# Mutating a nanobody against methyltransferase H

The target is ribosomal RNA large subunit methyltransferase H, a bacterial enzyme that modifies ribosomal RNA.

Target sequence: MMKILILQVGKTKEKPYQEIEAEFLKRLKPLASVEKATIETSNQEMENQVLSTKIAKISHKTKGEYFIVALDCSGKAFSSEELANFLLQKRDQDSGKIAFVIGGPHGFTPPTLQQADLILSLSKMTFTHQMVRLFLLEQMYRAFTILAHKKYHY

The binder is a nanobody, with recognition loops CDR1, CDR2 and CDR3.

Starting sequence: QVKLQQSGGGLVQPGGSLRLSCAASESSYTLLKGGWYRQAPGNQRELVATILSDGRTGYADSVKGRFTISRDNAKNTVYLQMNNLEPGDTAVYYCNLNLMRRPPDIGNYWGQGTQVTVSS

The two are predicted to dock like this:
Amino acid sequence: MMKILILQVGKTKEKPYQEIEAEFLKRLKPLASVEKATIETSNQEMENQVLSTKIAKISHKTKGEYFIVALDCSGKAFSSEELANFLLQKRDQDSGKIAFVIGGPHGFTPPTLQQADLILSLSKMTFTHQMVRLFLLEQMYRAFTILAHKKYHY
Amino acid sequence: QVKLQQSGGGLVQPGGSLRLSCAASESSYTLLKGGWYRQAPGNQRELVATILSDGRTGYADSVKGRFTISRDNAKNTVYLQMNNLEPGDTAVYYCNLNLMRRPPDIGNYWGQGTQVTVSS
Repeated sequence: MMKILILQVGKTKEKPYQEIEAEFLKRLKPLASVEKATIETSNQEMENQVLSTKIAKISHKTKGEYFIVALDCSGKAFSSEELANFLLQKRDQDSGKIAFVIGGPHGFTPPTLQQADLILSLSKMTFTHQMVRLFLLEQMYRAFTILAHKKYHY
Repeated sequence: QVKLQQSGGGLVQPGGSLRLSCAASESSYTLLKGGWYRQAPGNQRELVATILSDGRTGYADSVKGRFTISRDNAKNTVYLQMNNLEPGDTAVYYCNLNLMRRPPDIGNYWGQGTQVTVSS
């Protein structure tokens, strides 16, 4: 079973978003082990330093087994099918461990993005971090339905 | 099967300049991002400079204003221009290229390392 870590800045505070996230986490439960880690910071200047430290800790604790994906609009865009094939490749040909990193409102600095193994764009548009988190969960579920040939992706 | 070839480096006096280059062997790959790291004896490998797919760059504080990273996408090559070199810049320099053949075939590749020695 794949292990997926979602490292994110800030909590989801609004109840409707919490409910939708919980629904997709429930759907993902039989498909992957999904864990969330949250960074809280009151200091914008240090946000990327805290992110960089957390990414380094993940790499150290796992001895580099986690494939690090930063979500940033400057990244490479995948189709839903390409995301599905990416997950399959990491599951079958690699450790099966992926860490998705979602930045705060101020985004990532270039040194922080350098730590990622892939910079992935969900869209060229800019979204709030809460929306990025929700879209990631939905798109992961969609990707797994493609791999299982379920009629969710049209 | 992708191999990176580093070139440049060597011995230089303080205040001198060197230019490092790092090229991927395969033209079928796309360079997504690149970075230069260095490691002095007894120290951990540290990031020196990075260049992203959109051209944004980042530098370690110790090299800002002296080092410039650049890229040539047609050649899948990344360069490091090092000016006003100091003895503290002495290290083995490693490039790291993030290359994609086609989605989702993406990998990180390390060069063999190039010695840079700054000594009077």

Numbering runs sequentially along each chain, not by an antibody scheme. The target site includes helical residues such as Pro110, Leu113 and Gln114, strand residues Leu118 and Ile119, and loop residues such as Lys76, Phe78 and Asp117.

Nobody has measured binding here: every structure and outcome is a computed prediction. Each variant mutates the incumbent, the best binder so far, and is compared with it.

## 1. Pro104 to Ala

Pro104, in CDR3, rests against the target's Phe78, Asn85 and Phe86. Does alanine undermine what the incumbent does well?

Result: No, it builds on it. Predicted binding improves, and Ala104 carries forward.

Alanine touches target Gln89 instead, and binder Ile106 leaves target Phe78. These contacts do not explain the gain, though removing proline's ring may let the loop settle more comfortably.

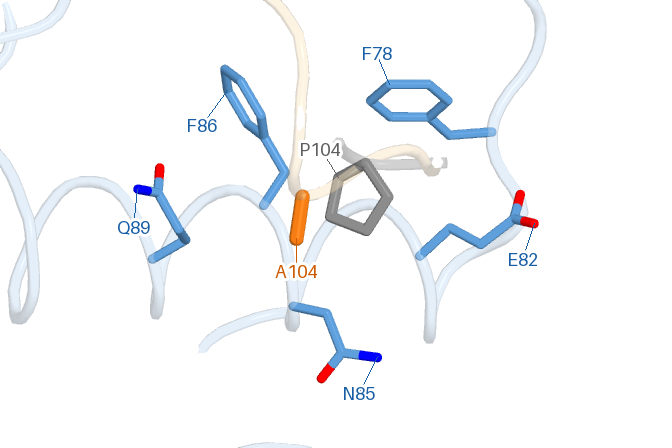
Pro104 (gray) to Ala (orange), with target residues in blue, including Phe78, Asn85, Phe86 and Gln89. The close-ups each come from a single predicted structure, whose polar contacts are dashed; the text counts only contacts that most of the models share.

## 2. Leu52 to Tyr

Leu52, in CDR2, lies against target Pro110 and Leu113. True or false: with tyrosine here, predicted binding falls below the incumbent's.

Result: True, by a wide margin. The incumbent stays.

The variant cannot be placed reliably on the target. This nonpolar patch plausibly fits leucine but leaves no room for a long ring with a polar tip.

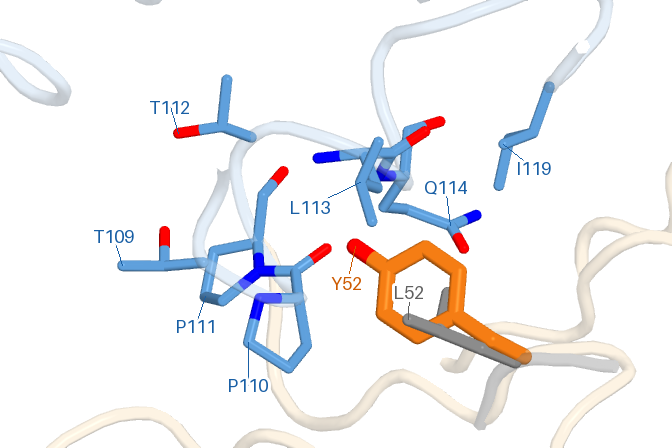
Leu52 to Tyr, overlaid on the earlier pose beside target Pro110 and Leu113.

## 3. Lys33 to His

Lys33, in CDR1, touches target Gln114 and Ile119 and hydrogen-bonds to the backbone of Gln114 and Ala116. On a budget covering only predicted improvements, does histidine qualify?

Result: It qualifies. Modelled binding rises, and His33 carries forward.

Histidine keeps all but the Gln114 backbone bond. Binder Leu32, Asn96 and Asn98 gain contacts with target Lys76, Gln114 and Asp117 respectively, while binder Tyr37 and Asn108 lose hydrogen bonds. A compact ring may fill this spot better than flexible lysine.

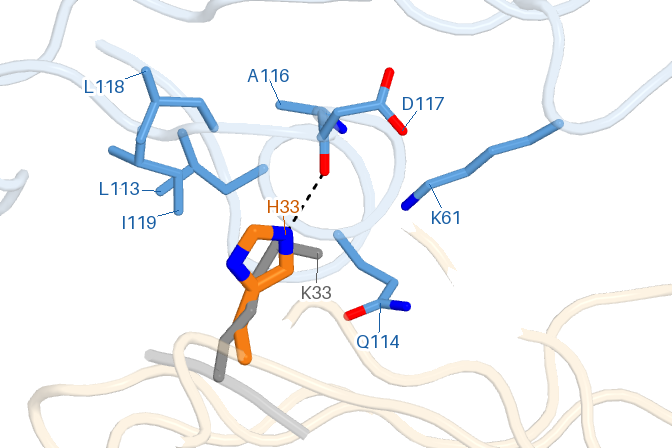
Lys33 to His, near target Gln114, Ala116 and Ile119.

## 4. Leu32 to Asp

Leu32, in CDR1, leans on target Lys76. Could aspartate give a tighter hold?

Result: No, the predicted hold stays similar, and Leu32 remains.

Aspartate forms a salt bridge with Lys76. The attraction may only repay the lost nonpolar contact and the cost of shedding water.

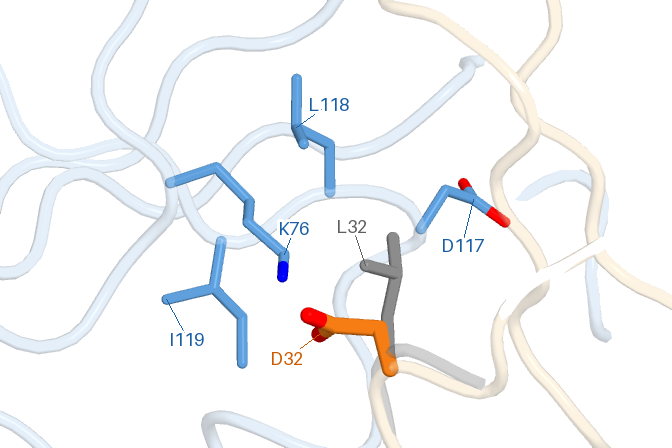
Leu32 to Asp, beside target Lys76.

## 5. Leu32 to Trp and Thr50 to Met

Leu32 touches target Lys76. Thr50, in CDR2, sits against target Pro110, Pro111 and Gln114, hydrogen-bonding to the last. What is the call on tryptophan at 32 with methionine at 50: keep, cut or indifferent?

Result: Cut. Predicted binding worsens sharply.

Tryptophan covers target Gly75 and Lys76. Methionine keeps threonine's neighbours but lacks its hydrogen bond. Binder His33 gains a bond to Gln114, while binder Ile106 loses target Phe86 and Lys90. Added bulk may shift the binder, but neither mutation can be blamed alone.

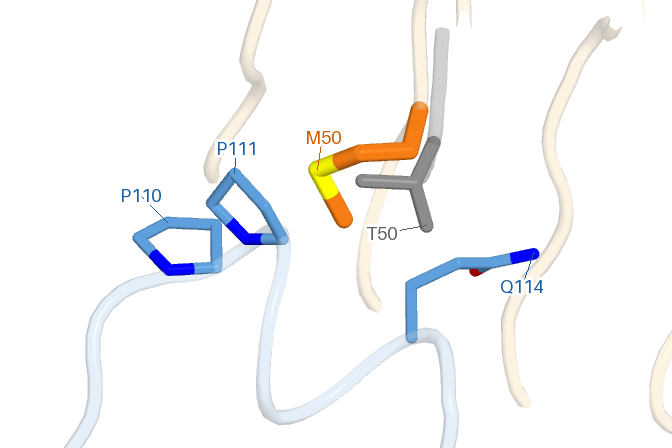
Thr50 to Met, with target Pro110, Pro111 and Gln114.

## 6. Gly35 to Thr

Gly35, in CDR1, only grazes target Gln114. Is there any binding benefit from threonine?

Result: None. It is a predicted liability, and Gly35 stays.

Thr35 hydrogen-bonds to Gln114, and binder His33 and Tyr37 gain bonds to that residue too. However, binder Thr50 and Asn96 lose theirs, and Asn98 loses its packing with target Asp117. The new side chain seems to displace a better arrangement.

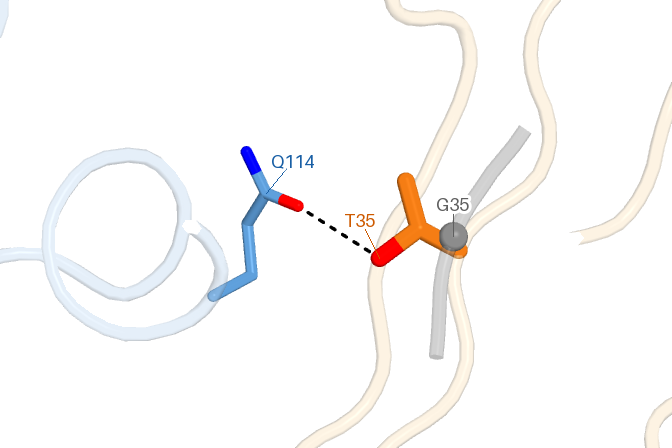
Gly35 to Thr, beside target Gln114.

## 7. Thr50 to Asp

Thr50 hydrogen-bonds to target Gln114 and nestles against Pro110 and Pro111. Does aspartate undermine the incumbent's strengths?

Result: Yes, severely, in the prediction. Thr50 stays.

No dependable bound arrangement emerges. Burying a charge against prolines is probably costly. Threonine offers both nonpolar surface and an uncharged hydrogen-bonding group, a combination that aspartate and methionine lack.

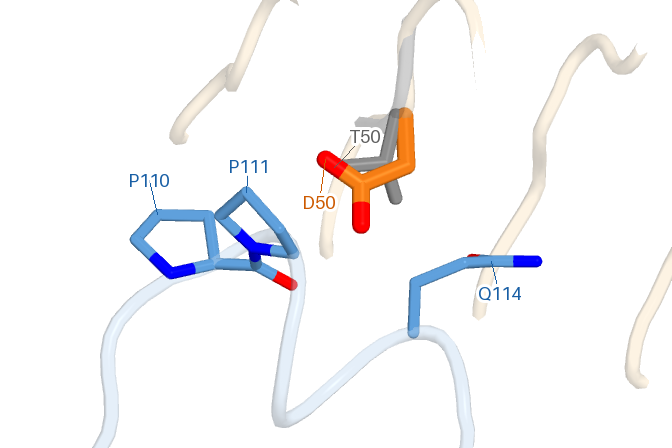
Thr50 to Asp, overlaid on the earlier pose with target Pro110, Pro111 and Gln114.

## 8. Asn96 to Tyr

Asn96, in CDR3, hydrogen-bonds to target Lys61 and Gln114. True or false: with tyrosine, the binder is expected to bind less well.

Result: True, far less well in the model. Asn96 stays.

Tyrosine bonds to and presses against Gln114 but loses the Lys61 bond. Binder Leu32, Thr50 and Asn98 lose contacts, while Tyr37, Asp54 and Asn108 gain some. The ring is probably too large for a spot where a short amide links its neighbours.

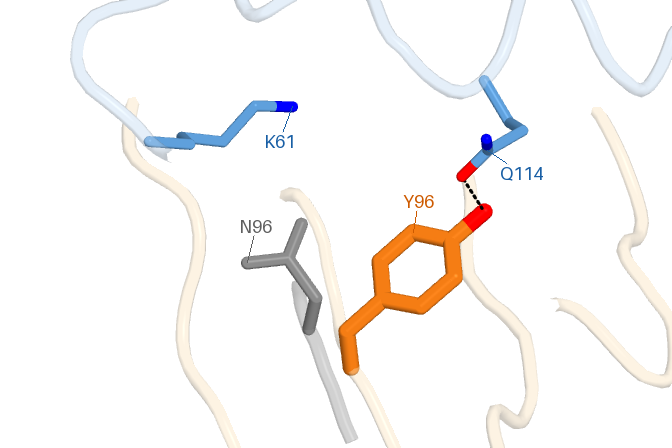
Asn96 to Tyr, with target Lys61 and Gln114.

## 9. Asp54 to Tyr and Asn96 to Trp

Asp54, in CDR2, brushes target Ser74, while Asn96 links target Lys61 and Gln114. With funds only for predicted gains, does tyrosine at 54 with tryptophan at 96 qualify?

Result: It does not. Computed binding drops steeply, and both mutations are discarded.

The model finds no convincing placement. Crowding at 96 would fit the previous variant, but the contribution of Tyr54 is unknown.

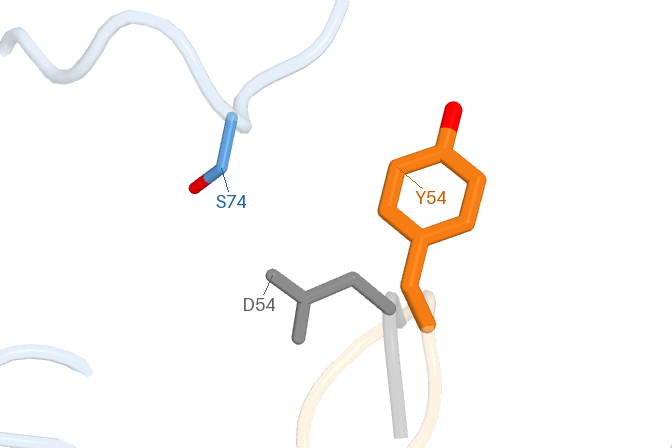
Asp54 to Tyr, overlaid on the earlier pose near target Ser74.

## 10. Asn108 to Thr

Asn108, in CDR3, rests on target Lys61. Could threonine tighten the hold?

Result: No, the modelled hold is much the same. Asn108 remains.

Threonine keeps Lys61 and adds a hydrogen bond to target Asp117. That bond may be worth little more than the bonds to water it replaces.

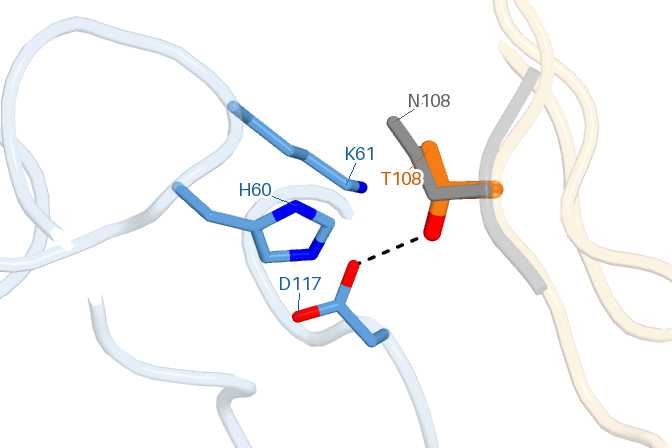
Asn108 to Thr, with target His60, Lys61 and Asp117.

## 11. Thr57 to Val

Thr57, in CDR2, has only glancing contact with target Pro110. Is valine a keep, a cut or indifferent?

Result: Indifferent. Predicted binding is flat, so Thr57 stays.

Valine is similar in shape and equally peripheral, so losing the hydroxyl probably changes little.

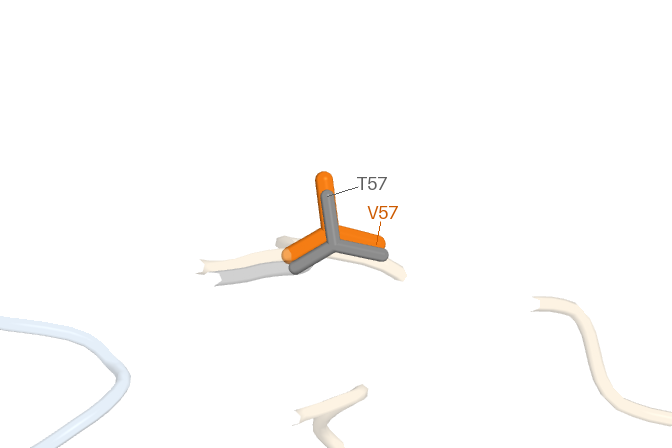
Thr57 to Val, with no target residue near enough to draw.

## 12. His33 to Asn

His33 lies against target Gln114 and Ile119 and bonds to the Ala116 backbone. Does asparagine bring any benefit?

Result: None. Predicted binding suffers, and His33 stays.

Asparagine gives up those contacts for a bond to the backbone of target Leu113. It is likely too small to supply the ring's packing.

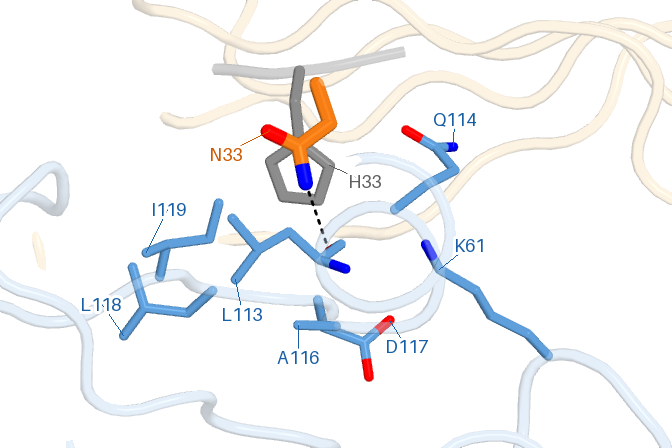
His33 to Asn, with target Leu113, Gln114, Ala116 and Ile119.

## 13. Arg102 to Ser and Asn108 to Gln

In CDR3, Arg102 has no lasting target contact, and Asn108 touches target Lys61. Do serine at 102 and glutamine at 108 undermine the incumbent?

Result: No, they build on it. Predicted binding improves, and both carry forward.

Ser102 also stays clear of the target, and Gln108 keeps Lys61. Binder Tyr37 regains its bond to target Gln114, Asn96 settles against Lys61, and Met100 reaches Phe78, while Ala104 loses a contact with target Asn85. The benefit may be indirect, and neither mutation can be credited alone.

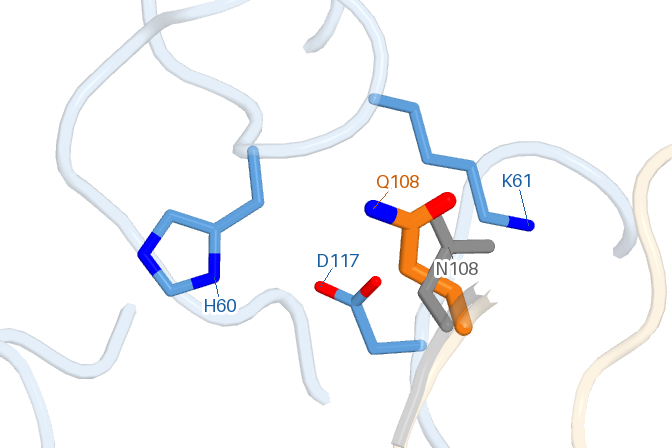
Asn108 to Gln, with target His60, Lys61 and Asp117.

## 14. Pro103 to Arg

Pro103, in CDR3, sits against target Phe78 and Glu82. True or false: arginine leaves predicted binding weaker.

Result: False. It is expected to bind about as well, and Pro103 remains.

Arginine keeps both neighbours, adding a salt bridge to Glu82 and a bond to the target's Ala77 backbone. Binder Met100 and Ile106 lose Phe78, and Ile106 also loses Phe86. Polar gains and nonpolar losses appear to cancel.

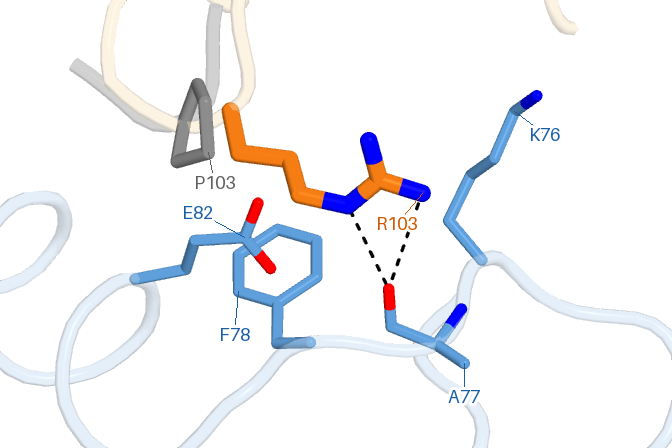
Pro103 to Arg, with target Ala77, Phe78 and Glu82.

## 15. His33 to Arg

His33 touches target Gln114 and Ile119 and bonds to the Ala116 backbone. If only predicted improvements are funded, does arginine qualify?

Result: It does not. Modelled binding falls heavily, and His33 stays.

Arginine bonds to the backbone of target Leu113, Gln114 and Ala116 but, like asparagine, loses Ile119. Binder Gln108 gains a bond to Ala116, while Gly34 and Tyr37 lose theirs to Gln114, and Leu32 leaves Lys76. The large charged tip probably disturbs the surrounding fit.

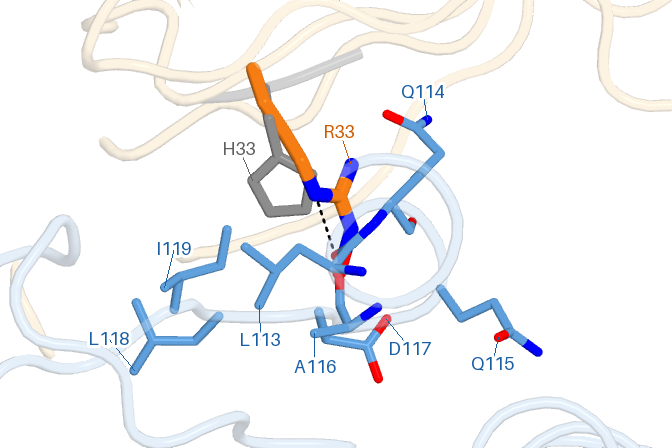
His33 to Arg, with target Leu113, Gln114, Ala116 and Ile119.

## The final design

Variant 13 is best overall, with a confidently modelled interface and far better predicted binding than the start. It carries Lys33 to His, Arg102 to Ser, Pro104 to Ala and Asn108 to Gln.

Final sequence: QVKLQQSGGGLVQPGGSLRLSCAASESSYTLLHGGWYRQAPGNQRELVATILSDGRTGYADSVKGRFTISRDNAKNTVYLQMNNLEPGDTAVYYCNLNLMRSPADIGQYWGQGTQVTVSS

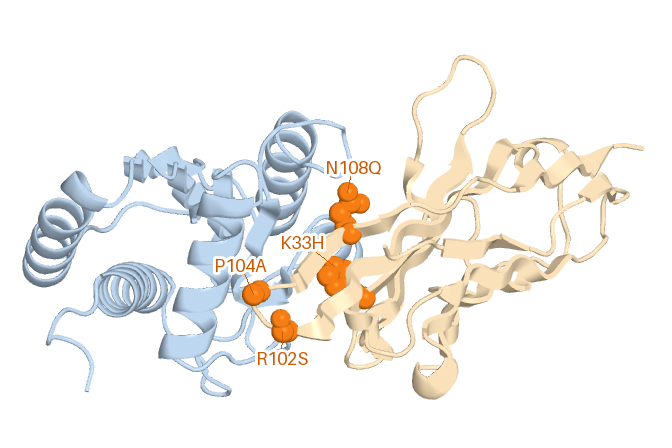
The final complex, with the target pale blue, the binder pale orange and the changed side chains as orange spheres.

## What this target wants

The predictions favor a close-fitting polar network around target Gln114. On the binder, that means histidine at 33, also touching target Ile119, glycine at 35, threonine at 50, and asparagine at 96, also reaching target Lys61. Binder Tyr37 and the Gly34 backbone join in.

On the nonpolar surfaces, they favor leucine at binder position 52, against target Pro110 and Leu113, and alanine over proline at 104. Binder Met100, Pro103 and Ile106 cover target Phe78. Binder Arg56 pairs with target Asp72, and Asn98 meets Asp117, though neither was varied. Positions 32, 57, 103 and 108 each tolerate at least one substitution.

The predictions argue against aromatic bulk at 52 or 96, aspartate at 50, threonine at 35, and asparagine or arginine at 33. They give little reward for new salt bridges or hydrogen bonds that cost existing contacts.